# Reading a minibinder interface on a bacterial GAF domain

The surface this binder covers is mostly helical, a patch of hydrophobic side chains edged by charged and polar ones. It belongs to the GAF domain of the glycerol metabolism operon regulatory protein from Citrobacter freundii.

Target sequence: ALLTIAQAALEDAWEFMDGRPCALLILDESACILSRCGDPQTVEQLAELGFRDGSYCAESIIGSCALSLATMPGQPTKTSGDQHFKQALHPWSFCSTPVFDNHGRLFGSISLCCLVEHECVSDLSLTLAIAREVGNSL

Starting minibinder, 67 residues: NEVEEMIERFKRNLDPDALAELLLKFLRMAREEREGLLSDEELRELKEAREVLKEGPKKFEEQRRRR

The two are predicted to dock like this:
């Protein structure tokens, strides 16, 4: 249910991000990547770093990063540049927002990923909107 | 109406929170459109929201460059 609902919402949101070199990710409550979409080059660059469907983004695996932090403690998080533990992630910006259902249960997160030079002040807010719509639809 | 108010708030402040609320409304309406639930007026509102959202991030980039 999470994946189907989130994919539809991401497709609608991607219309406004088309042309941006960024990627949108859907993660489950264990920070496992369920799906990825976005700029093909950006998606591939992330895949080369290990961010693929089925990959776990827990802090114990990738260190401090919005992808690992949004599901623990479960709040909207932005991390960028040297805030990341792994040096390979230093060129990257991540904005991630947890998805909660109407009963407050954590189902996963929605993340926007891009190189730091392409980040936008609205990015965290965009993930908030997407995550909220997904949660309302669960 | 609610969409017009959201658009005006965003234009007045160029506020990331206002953009997020507009996007949330748009996503809900886009889902409802696929289900055939929108009136003609709501379809016009959806079109207007779509146009504003296309330009939203660009306006933040323009604002950062102005000095």
């Amino acid at each position: 249910a999470l994946l189907t609902i989130a994919q539809a919402a991401l497709e609608d949101a991607w219309e406004f991000m088309d042309g941006r070199p960024c990627a949108l990710l859907i993660l489950d409550e264990s920070a496992c990547i369920l799906s990825r979409c976005g700029d093909p080059q950006t998606v591939e660059q992330l895949a080369e770093l290990g961010f693929r469907d089925g990959s776990y983004c827990a802090e114990s695996i990738i260190g401090s990063c919005a992808l690992s932090l949004a599901t623990m403690p479960g709040q909207p998080t932005k991390t960028s540049g040297d805030q990341h533990f792994k040096q390979a992630l230093h060129p990257w910006s991540f904005c991630s927002t947890p998805v909660f259902d109407n009963h407050g249960r954590l189902f996963g997160s929605i993340s926007l990923c891009c190189l730091v030079e392409h980040e936008c002040v609205s990015d965290l807010s965009l993930t908030l909107a997407i995550a909220r719509e997904v949660g309302n639809s669960l | 109406n609610e969409v017009e108010e959201m658009i005006e708030r965003f234009k007045r402040n160029l506020d990331p929170d206002a953009l997020a609320e507009l996007l949330l409304k748009f996503l809900r309406m886009a889902r409802e459109e696929r289900e055939g639930l929108l009136s003609d007026e709501e379809l016009r509102e959806l079109k207007e929201a779509r146009e504003v959202l296309k330009e939203g991030p660009k306006k933040f980039e323009e604002q950062r460059r102005r000095r």

The binder meets the target with its second and third helices. Binder L19, L23, L24, F26, L27 and L53 lie over a patch that includes target F16, L126, A129 and I130. Around it, binder R31, R34 and R50 form salt bridges with target E133, D12 and E15, respectively.

Every structure and outcome here is a computer prediction, not a laboratory measurement. Mutations are always in the binder, and each variant is compared with the parent sequence, the best design up to that point.

## 1. E21D + P57Y

E21, in helix 2, has no steady contact, and P57, in helix 3, only grazes target C120 and S122. Would swapping the starting design for this variant improve predicted binding?

Result: Yes, a large improvement. Both mutations carry forward.

Y57 lies against target F16, S122 and L126, while D21 stays out of contact. Binder K54 gains a salt bridge to target E15, and binder R31 a hydrogen bond to target S137. The ring plausibly fills space that proline left empty, though neither mutation is tested alone.

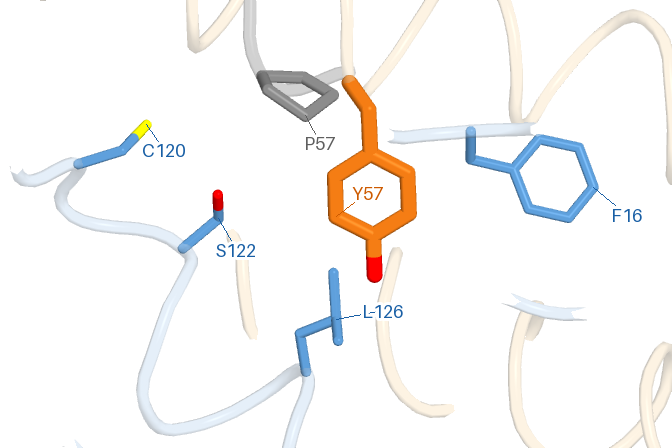
P57Y beside target F16, C120, S122 and L126, with the old side chain gray, the new one orange and target residues blue. In every panel, a dashed line is a polar contact in that particular model; the text counts only contacts that most of the models share.

## 2. L24Y + L53M

L24 rests on target A129, R132 and E133, and L53 on target F16. What is this pair likely to do to binding?

Result: Likely diminish it greatly. The parent stays.

Y24 hydrogen-bonds to target N136 but leaves A129. M53 still meets target F16, while binder R50 loses its close packing with E15 and F16. Poorer fit may outweigh the new bond, and either mutation could be responsible.

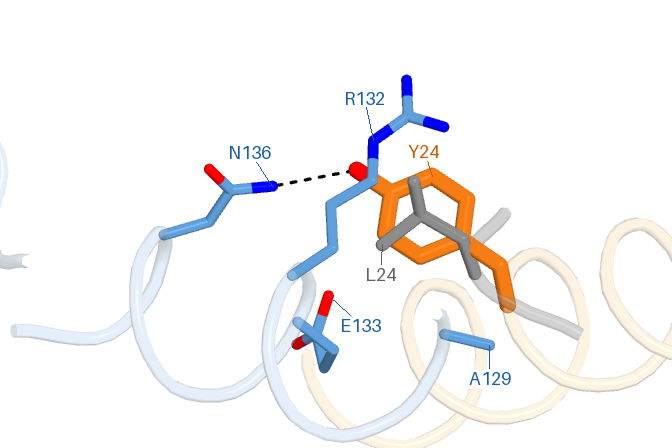
L24Y with target A129, R132, E133 and N136.

## 3. L27K

L27 sits among target D12, A13, I130 and E133. Does lysine here give the target a stronger predicted partner?

Result: No, a much weaker one, so the parent is kept.

The variant has no reliable placement on the target. Despite the nearby acids, the likely problem is burying a charge against target A13 and I130.

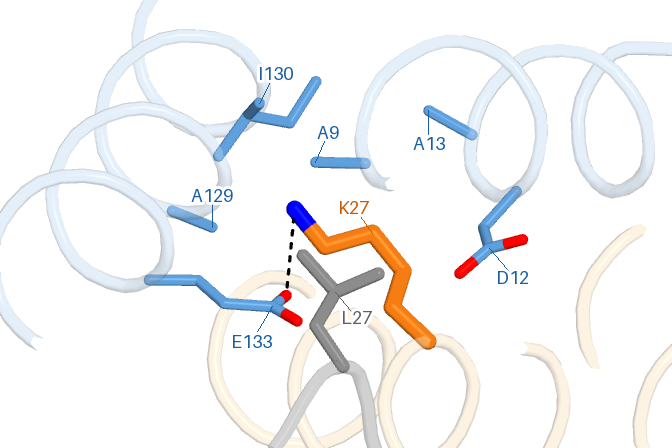
L27K with target A9, D12, A13, A129, I130 and E133.

## 4. A30R

A30, in helix 2, just brushes target D12. Would trading the parent for A30R improve modelled binding?

Result: Yes, an improvement. R30 joins the parent sequence.

The arginine lies along target D12 and forms a salt bridge with it. Its length and positive charge seem to suit an acid that alanine could hardly reach.

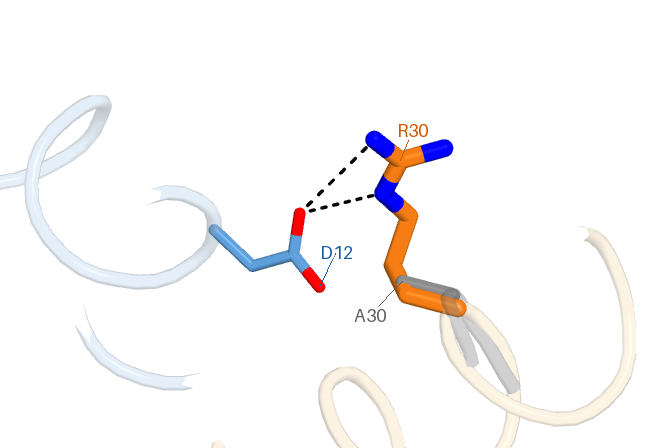
A30R with target D12.

## 5. L24H + E61Y

L24 touches target A129, R132 and E133, and E61 lies against target R20. How is binding likely to respond?

Result: It likely weakens, and neither mutation is kept.

H24 retains leucine's neighbors and hydrogen-bonds to target R132. Y61 meets target R20 and C120 and bonds to the H118 backbone. Meanwhile, binder P16 loses its backbone hydrogen bond to target S125. That loss, or removing an acid near target R20, could contribute, but the cause is unresolved.

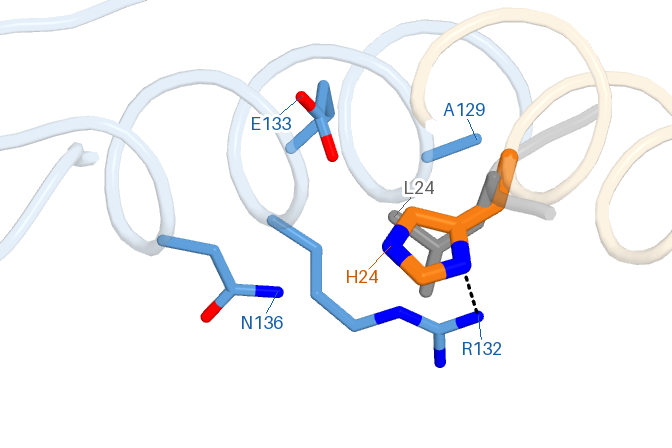
L24H with target A129, R132, E133 and N136.

## 6. L24V + R50K + L53Y + Y57F

L24 covers target A129, R132 and E133. R50 pairs with target E15 and, like L53, touches F16, while Y57 spans target F16, S122 and L126. Is this variant predicted to be a stronger partner?

Result: No, a far weaker one. The parent stands.

V24 reaches only target A129, and K50 has no salt bridge. Y53 meets target F16 and M17, and F57 shifts to target R20 and C120. The larger ring at 53 may displace its neighbor, but no single mutation can be blamed.

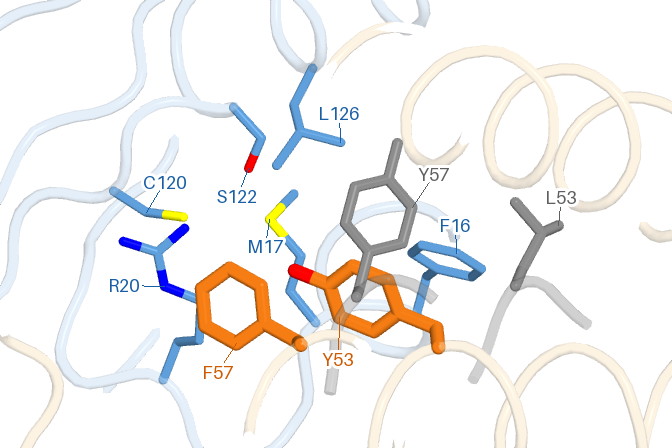
Y57F and L53Y with target F16, M17, R20, C120, S122 and L126.

## 7. R30E + R31N + R34Q + L53T

R30 and R34 pair with target D12, R31 bonds to target E133 and S137, and L53 touches target F16. Would switching to this variant improve predicted binding?

Result: No, a large setback, and the parent is unchanged.

No dependable bound structure emerges. Stripping away these arginines and putting an acid beside target D12 probably spoils the charge match, and threonine offers F16 less hydrophobic surface.

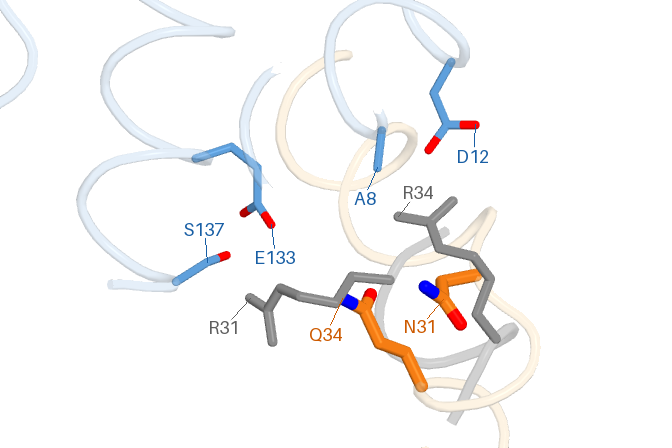
R34Q and R31N, laid onto the parent's pose, with target A8, D12, E133 and S137.

## 8. R50K

R50 rests against target E15 and F16 and forms a salt bridge with E15. What is lysine likely to do to binding?

Result: Likely diminish it sharply. R50 stays.

K50 keeps the salt bridge but leaves target F16, and binder K54 loses its hold on target E15. Charge alone appears insufficient here. Arginine's reach and broad, flat tip may matter too.

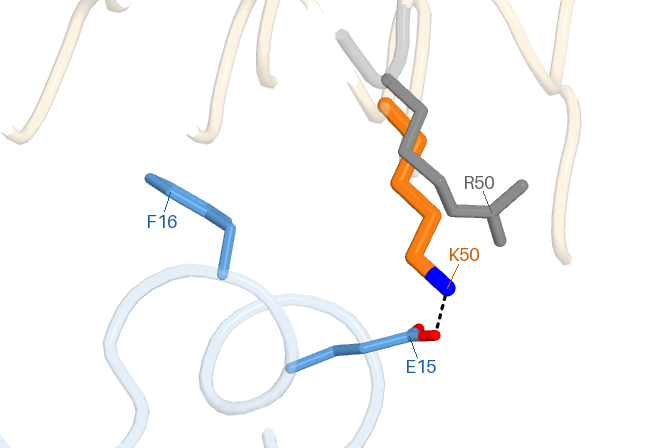
R50K with target E15 and F16.

## 9. P16W + A20R + R31Y + K54H

Binder P16 touches target V121 and S122, and its backbone bonds to S125, which binder A20 also contacts. R31 and K54 pair with target E133 and E15, respectively. Does the target get a stronger partner in the model?

Result: No, a much weaker one. None of these carries forward.

W16 lacks the backbone bond, and the new binder R20 meets target A129. Y31 only skims target E133 and S137, and H54 keeps just F16. The lost salt bridges are a plausible cost, as is a positive charge near target R132.

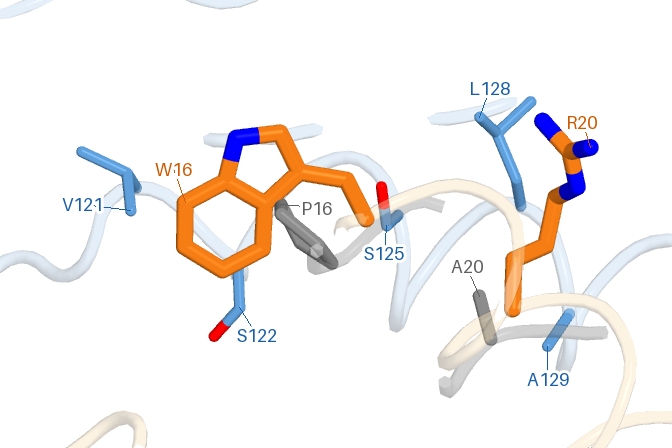
P16W and A20R with target V121, S122, S125, L128 and A129.

## 10. L19F + A20E + L24H + F60M

In the parent, L19 has no steady contact, A20 touches target S125, L24 covers target A129, R132 and E133, and F60 meets target S122. Would adopting this variant improve predicted binding?

Result: Yes, an improvement. All four mutations enter the parent sequence.

F19 reaches target S122 and L126, and M60 stays on S122. E20 lies along target S125, L128 and A129, and both it and binder D21 form salt bridges with R132. H24 hydrogen-bonds to target R132 and N136.

Surrounding R132 with complementary groups probably helps, though the credit cannot be divided. L24H also appears in variant 5, which fares worse, so histidine alone guarantees nothing.

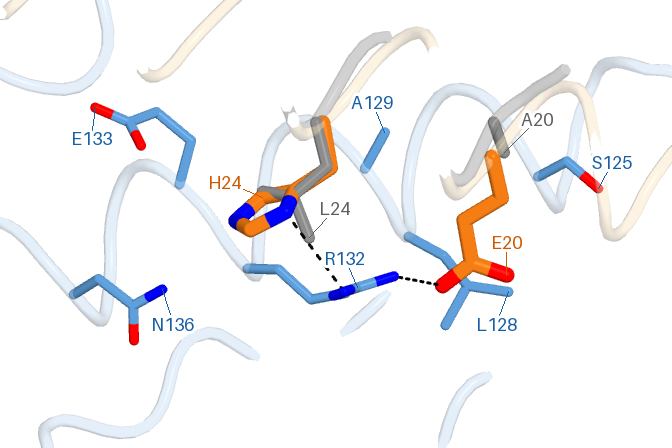
L24H and A20E with target S125, L128, A129, R132, E133 and N136.

## 11. R50K + L53V

R50 now lies against target E15 and pairs with it, while L53 touches target F16. What is the likely effect on binding?

Result: Likely a steep drop. The parent is retained.

K50 keeps the salt bridge without the close packing, and V53 still meets target F16. This agrees with variant 8 in suggesting that lysine is a poor substitute, although the shorter valine may add to the loss.

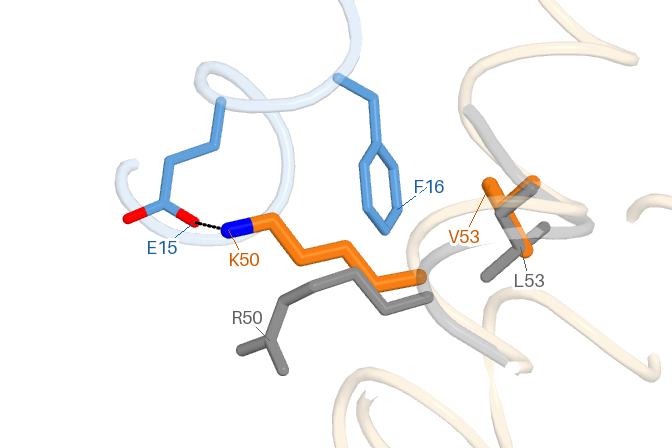
R50K and L53V with target E15 and F16.

## 12. F26Q

F26, in helix 2, rests against target F16. Is the glutamine variant expected to be a stronger partner?

Result: No, a weaker one. F26 stays.

Q26 still touches target F16, and binder R30 even gains a salt bridge to target E15. A polar amide is presumably a poorer match for F16 than another aromatic ring.

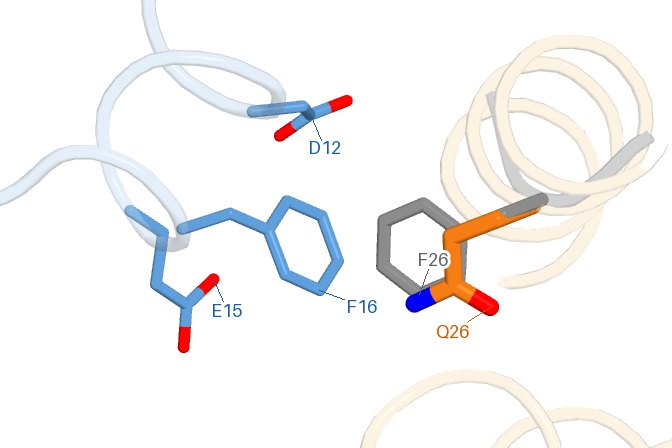
F26Q with target D12, E15 and F16.

## 13. E20A + L23N + K54Q + Y57V

E20 and K54 pair with target R132 and E15, respectively. L23 covers target F16, L126 and A129, while Y57 spans target F16, M17, S122 and L126 and hydrogen-bonds to target R20. Would replacing the parent with this variant improve modelled binding?

Result: No, a major setback. The parent remains.

Both salt bridges disappear, N23 leaves target L126, and V57 keeps only F16. Charge pairing and hydrophobic cover shrink together, and both probably contribute.

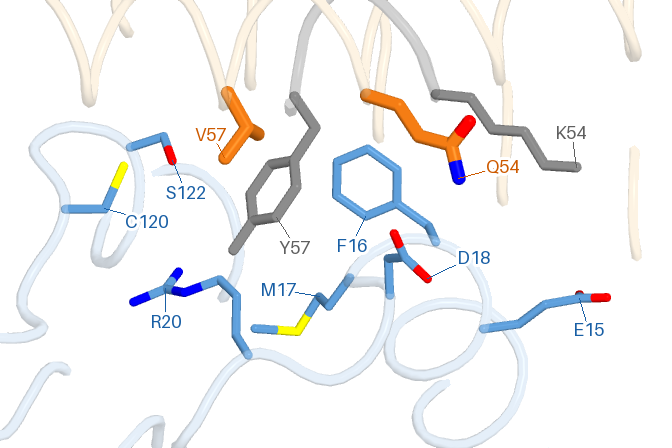
Y57V and K54Q with target E15, F16, M17, D18, R20, C120 and S122.

## 14. F26Y + R64S

F26 touches target F16. R64 lies along target H118, E119 and C120 and bonds to the backbone of E117 and H118. What are these mutations likely to do to binding?

Result: Likely nothing of note, so the parent is kept.

Y26 holds on to target F16 and adds a hydrogen bond to E15. S64 touches target C120 and bonds to the V121 backbone. Both changes may be tolerated, or a gain may offset a loss.

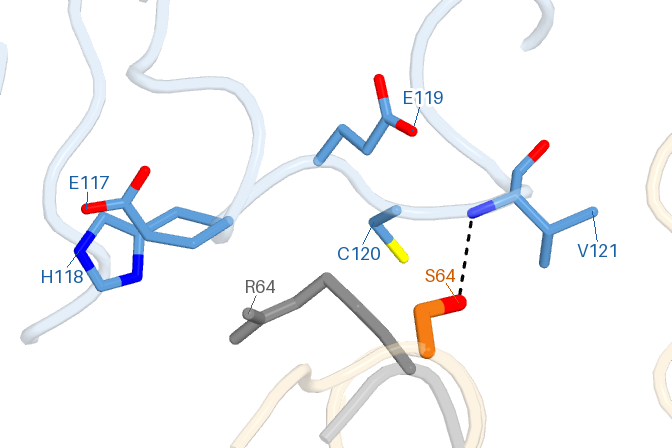
R64S with target E117, H118, E119, C120 and V121.

## 15. E20A + F26Y + R34F + R50Y

E20, R34 and R50 form salt bridges with target R132, D12 and E15, respectively, and F26 touches target F16. Does this combination make a stronger predicted partner?

Result: No, a far weaker one. Nothing carries forward.

The model cannot place this binder with confidence. Since F26Y appears in variant 14 without an overall loss, removing the charged side chains is the likelier cause.

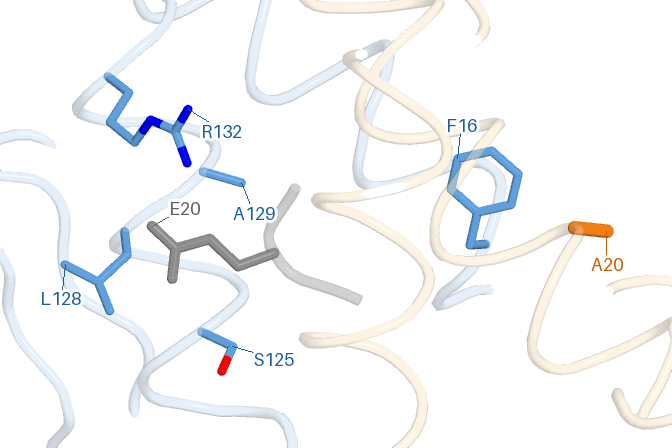
E20A, laid onto the parent's pose, with target F16, S125, L128, A129 and R132.

## 16. L27S

L27 still nestles among target D12, A13, I130 and E133. Would swapping in serine improve predicted binding?

Result: No, a setback. L27 stays.

S27 reaches only target E133, leaving A13 and I130 uncovered. Together with L27K, this suggests that the site needs hydrophobic bulk.

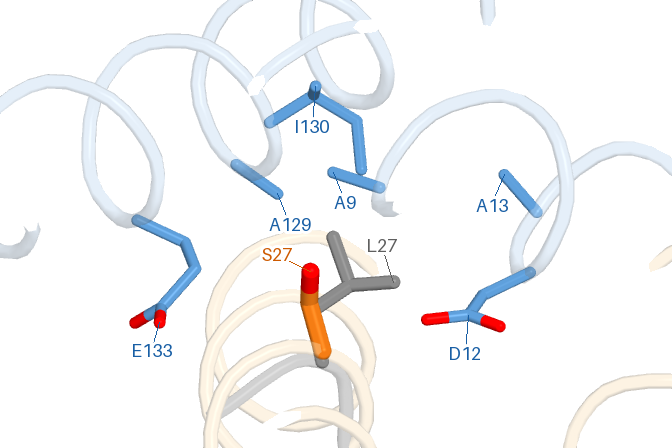
L27S with target A9, D12, A13, A129, I130 and E133.

## 17. L46A + K54A

L46 has no steady target contact, while K54 lies against target E15 and F16 and pairs with E15. How is binding likely to change?

Result: It likely weakens, and the parent stands.

A54 loses the salt bridge and hardly reaches target F16, and binder F26 also slips off F16. Losing lysine is the more direct explanation, though A46, still out of contact, could loosen the binder's own fold.

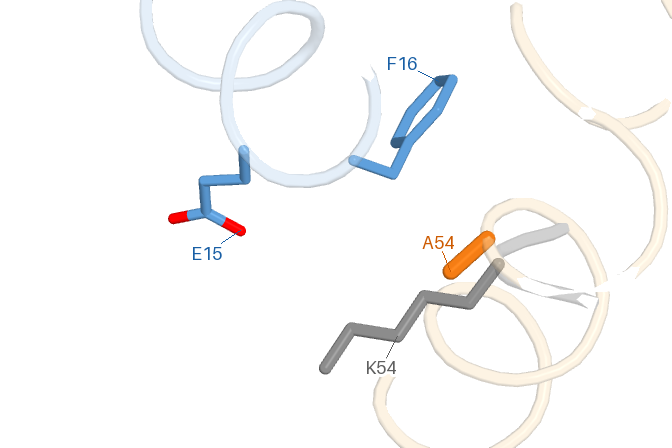
K54A with target E15 and F16.

## 18. D17W

D17, in helix 2, only grazes target S125. Does tryptophan give the target a stronger partner in the prediction?

Result: No, an equivalent one. The parent keeps D17.

W17 makes the same glancing contact, so its extra bulk appears to find nothing to rest against.

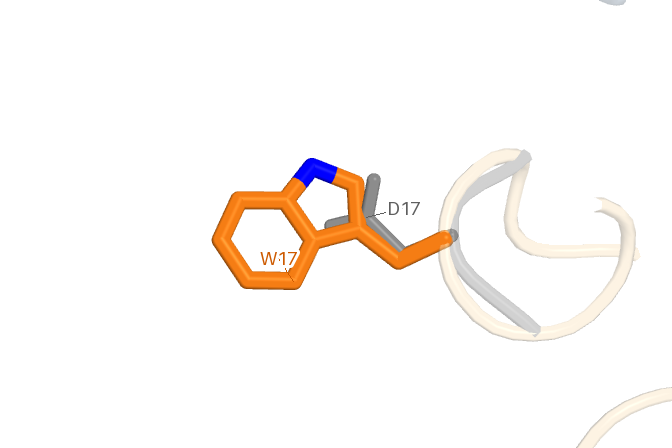
D17W, with no target residue close enough to be drawn.

## What this target wants from a binder

The best design is variant 10, which combines L19F + A20E + E21D + L24H + A30R + P57Y + F60M. It has a confidently modelled interface and is predicted to bind far better than the starting design.

Final sequence: NEVEEMIERFKRNLDPDAFEDLLHKFLRMRREEREGLLSDEELRELKEAREVLKEGYKKMEEQRRRR

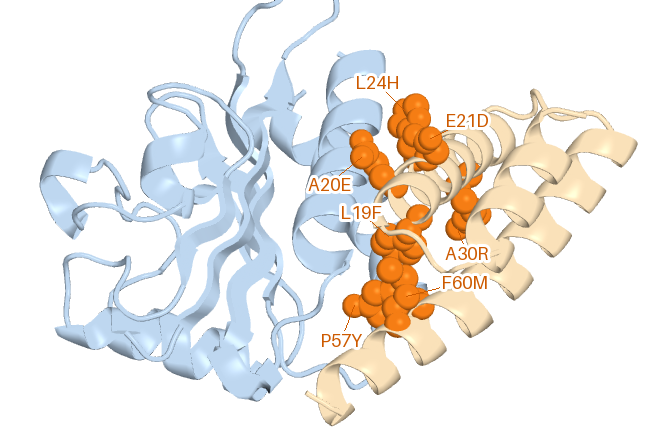
The final complex, with the target pale blue, the binder pale orange and side chains that differ from the start as orange spheres.

The predictions favor a well-filled hydrophobic center. Binder L27 covers target A13 and I130, while binder F19, L23, F26, L53 and Y57 cover the area around target F16 and L126. The evidence is most direct for leucine at 27 and an aromatic ring at 26. Tyrosine at 57 arrives with a large predicted gain, though never on its own.

Around that center, they favor matched charges: binder R30 and R34 for target D12, binder R31 for target E133, and binder R50 and K54 for target E15. Arginine at 30 and 50 is supported by single mutations. Facing target R132, the preference appears to reverse, with acids at binder 20 and 21 and a hydrogen-bonding histidine at 24, supported only as part of a group.

The predictions argue against lysine or serine at 27, glutamine at 26, lysine at 50, and removing several salt bridges at once. Every variant that replaces L53 or K54 also fares worse, always alongside other mutations. Extra bulk at 17, which scarcely reaches the target, brings no predicted benefit.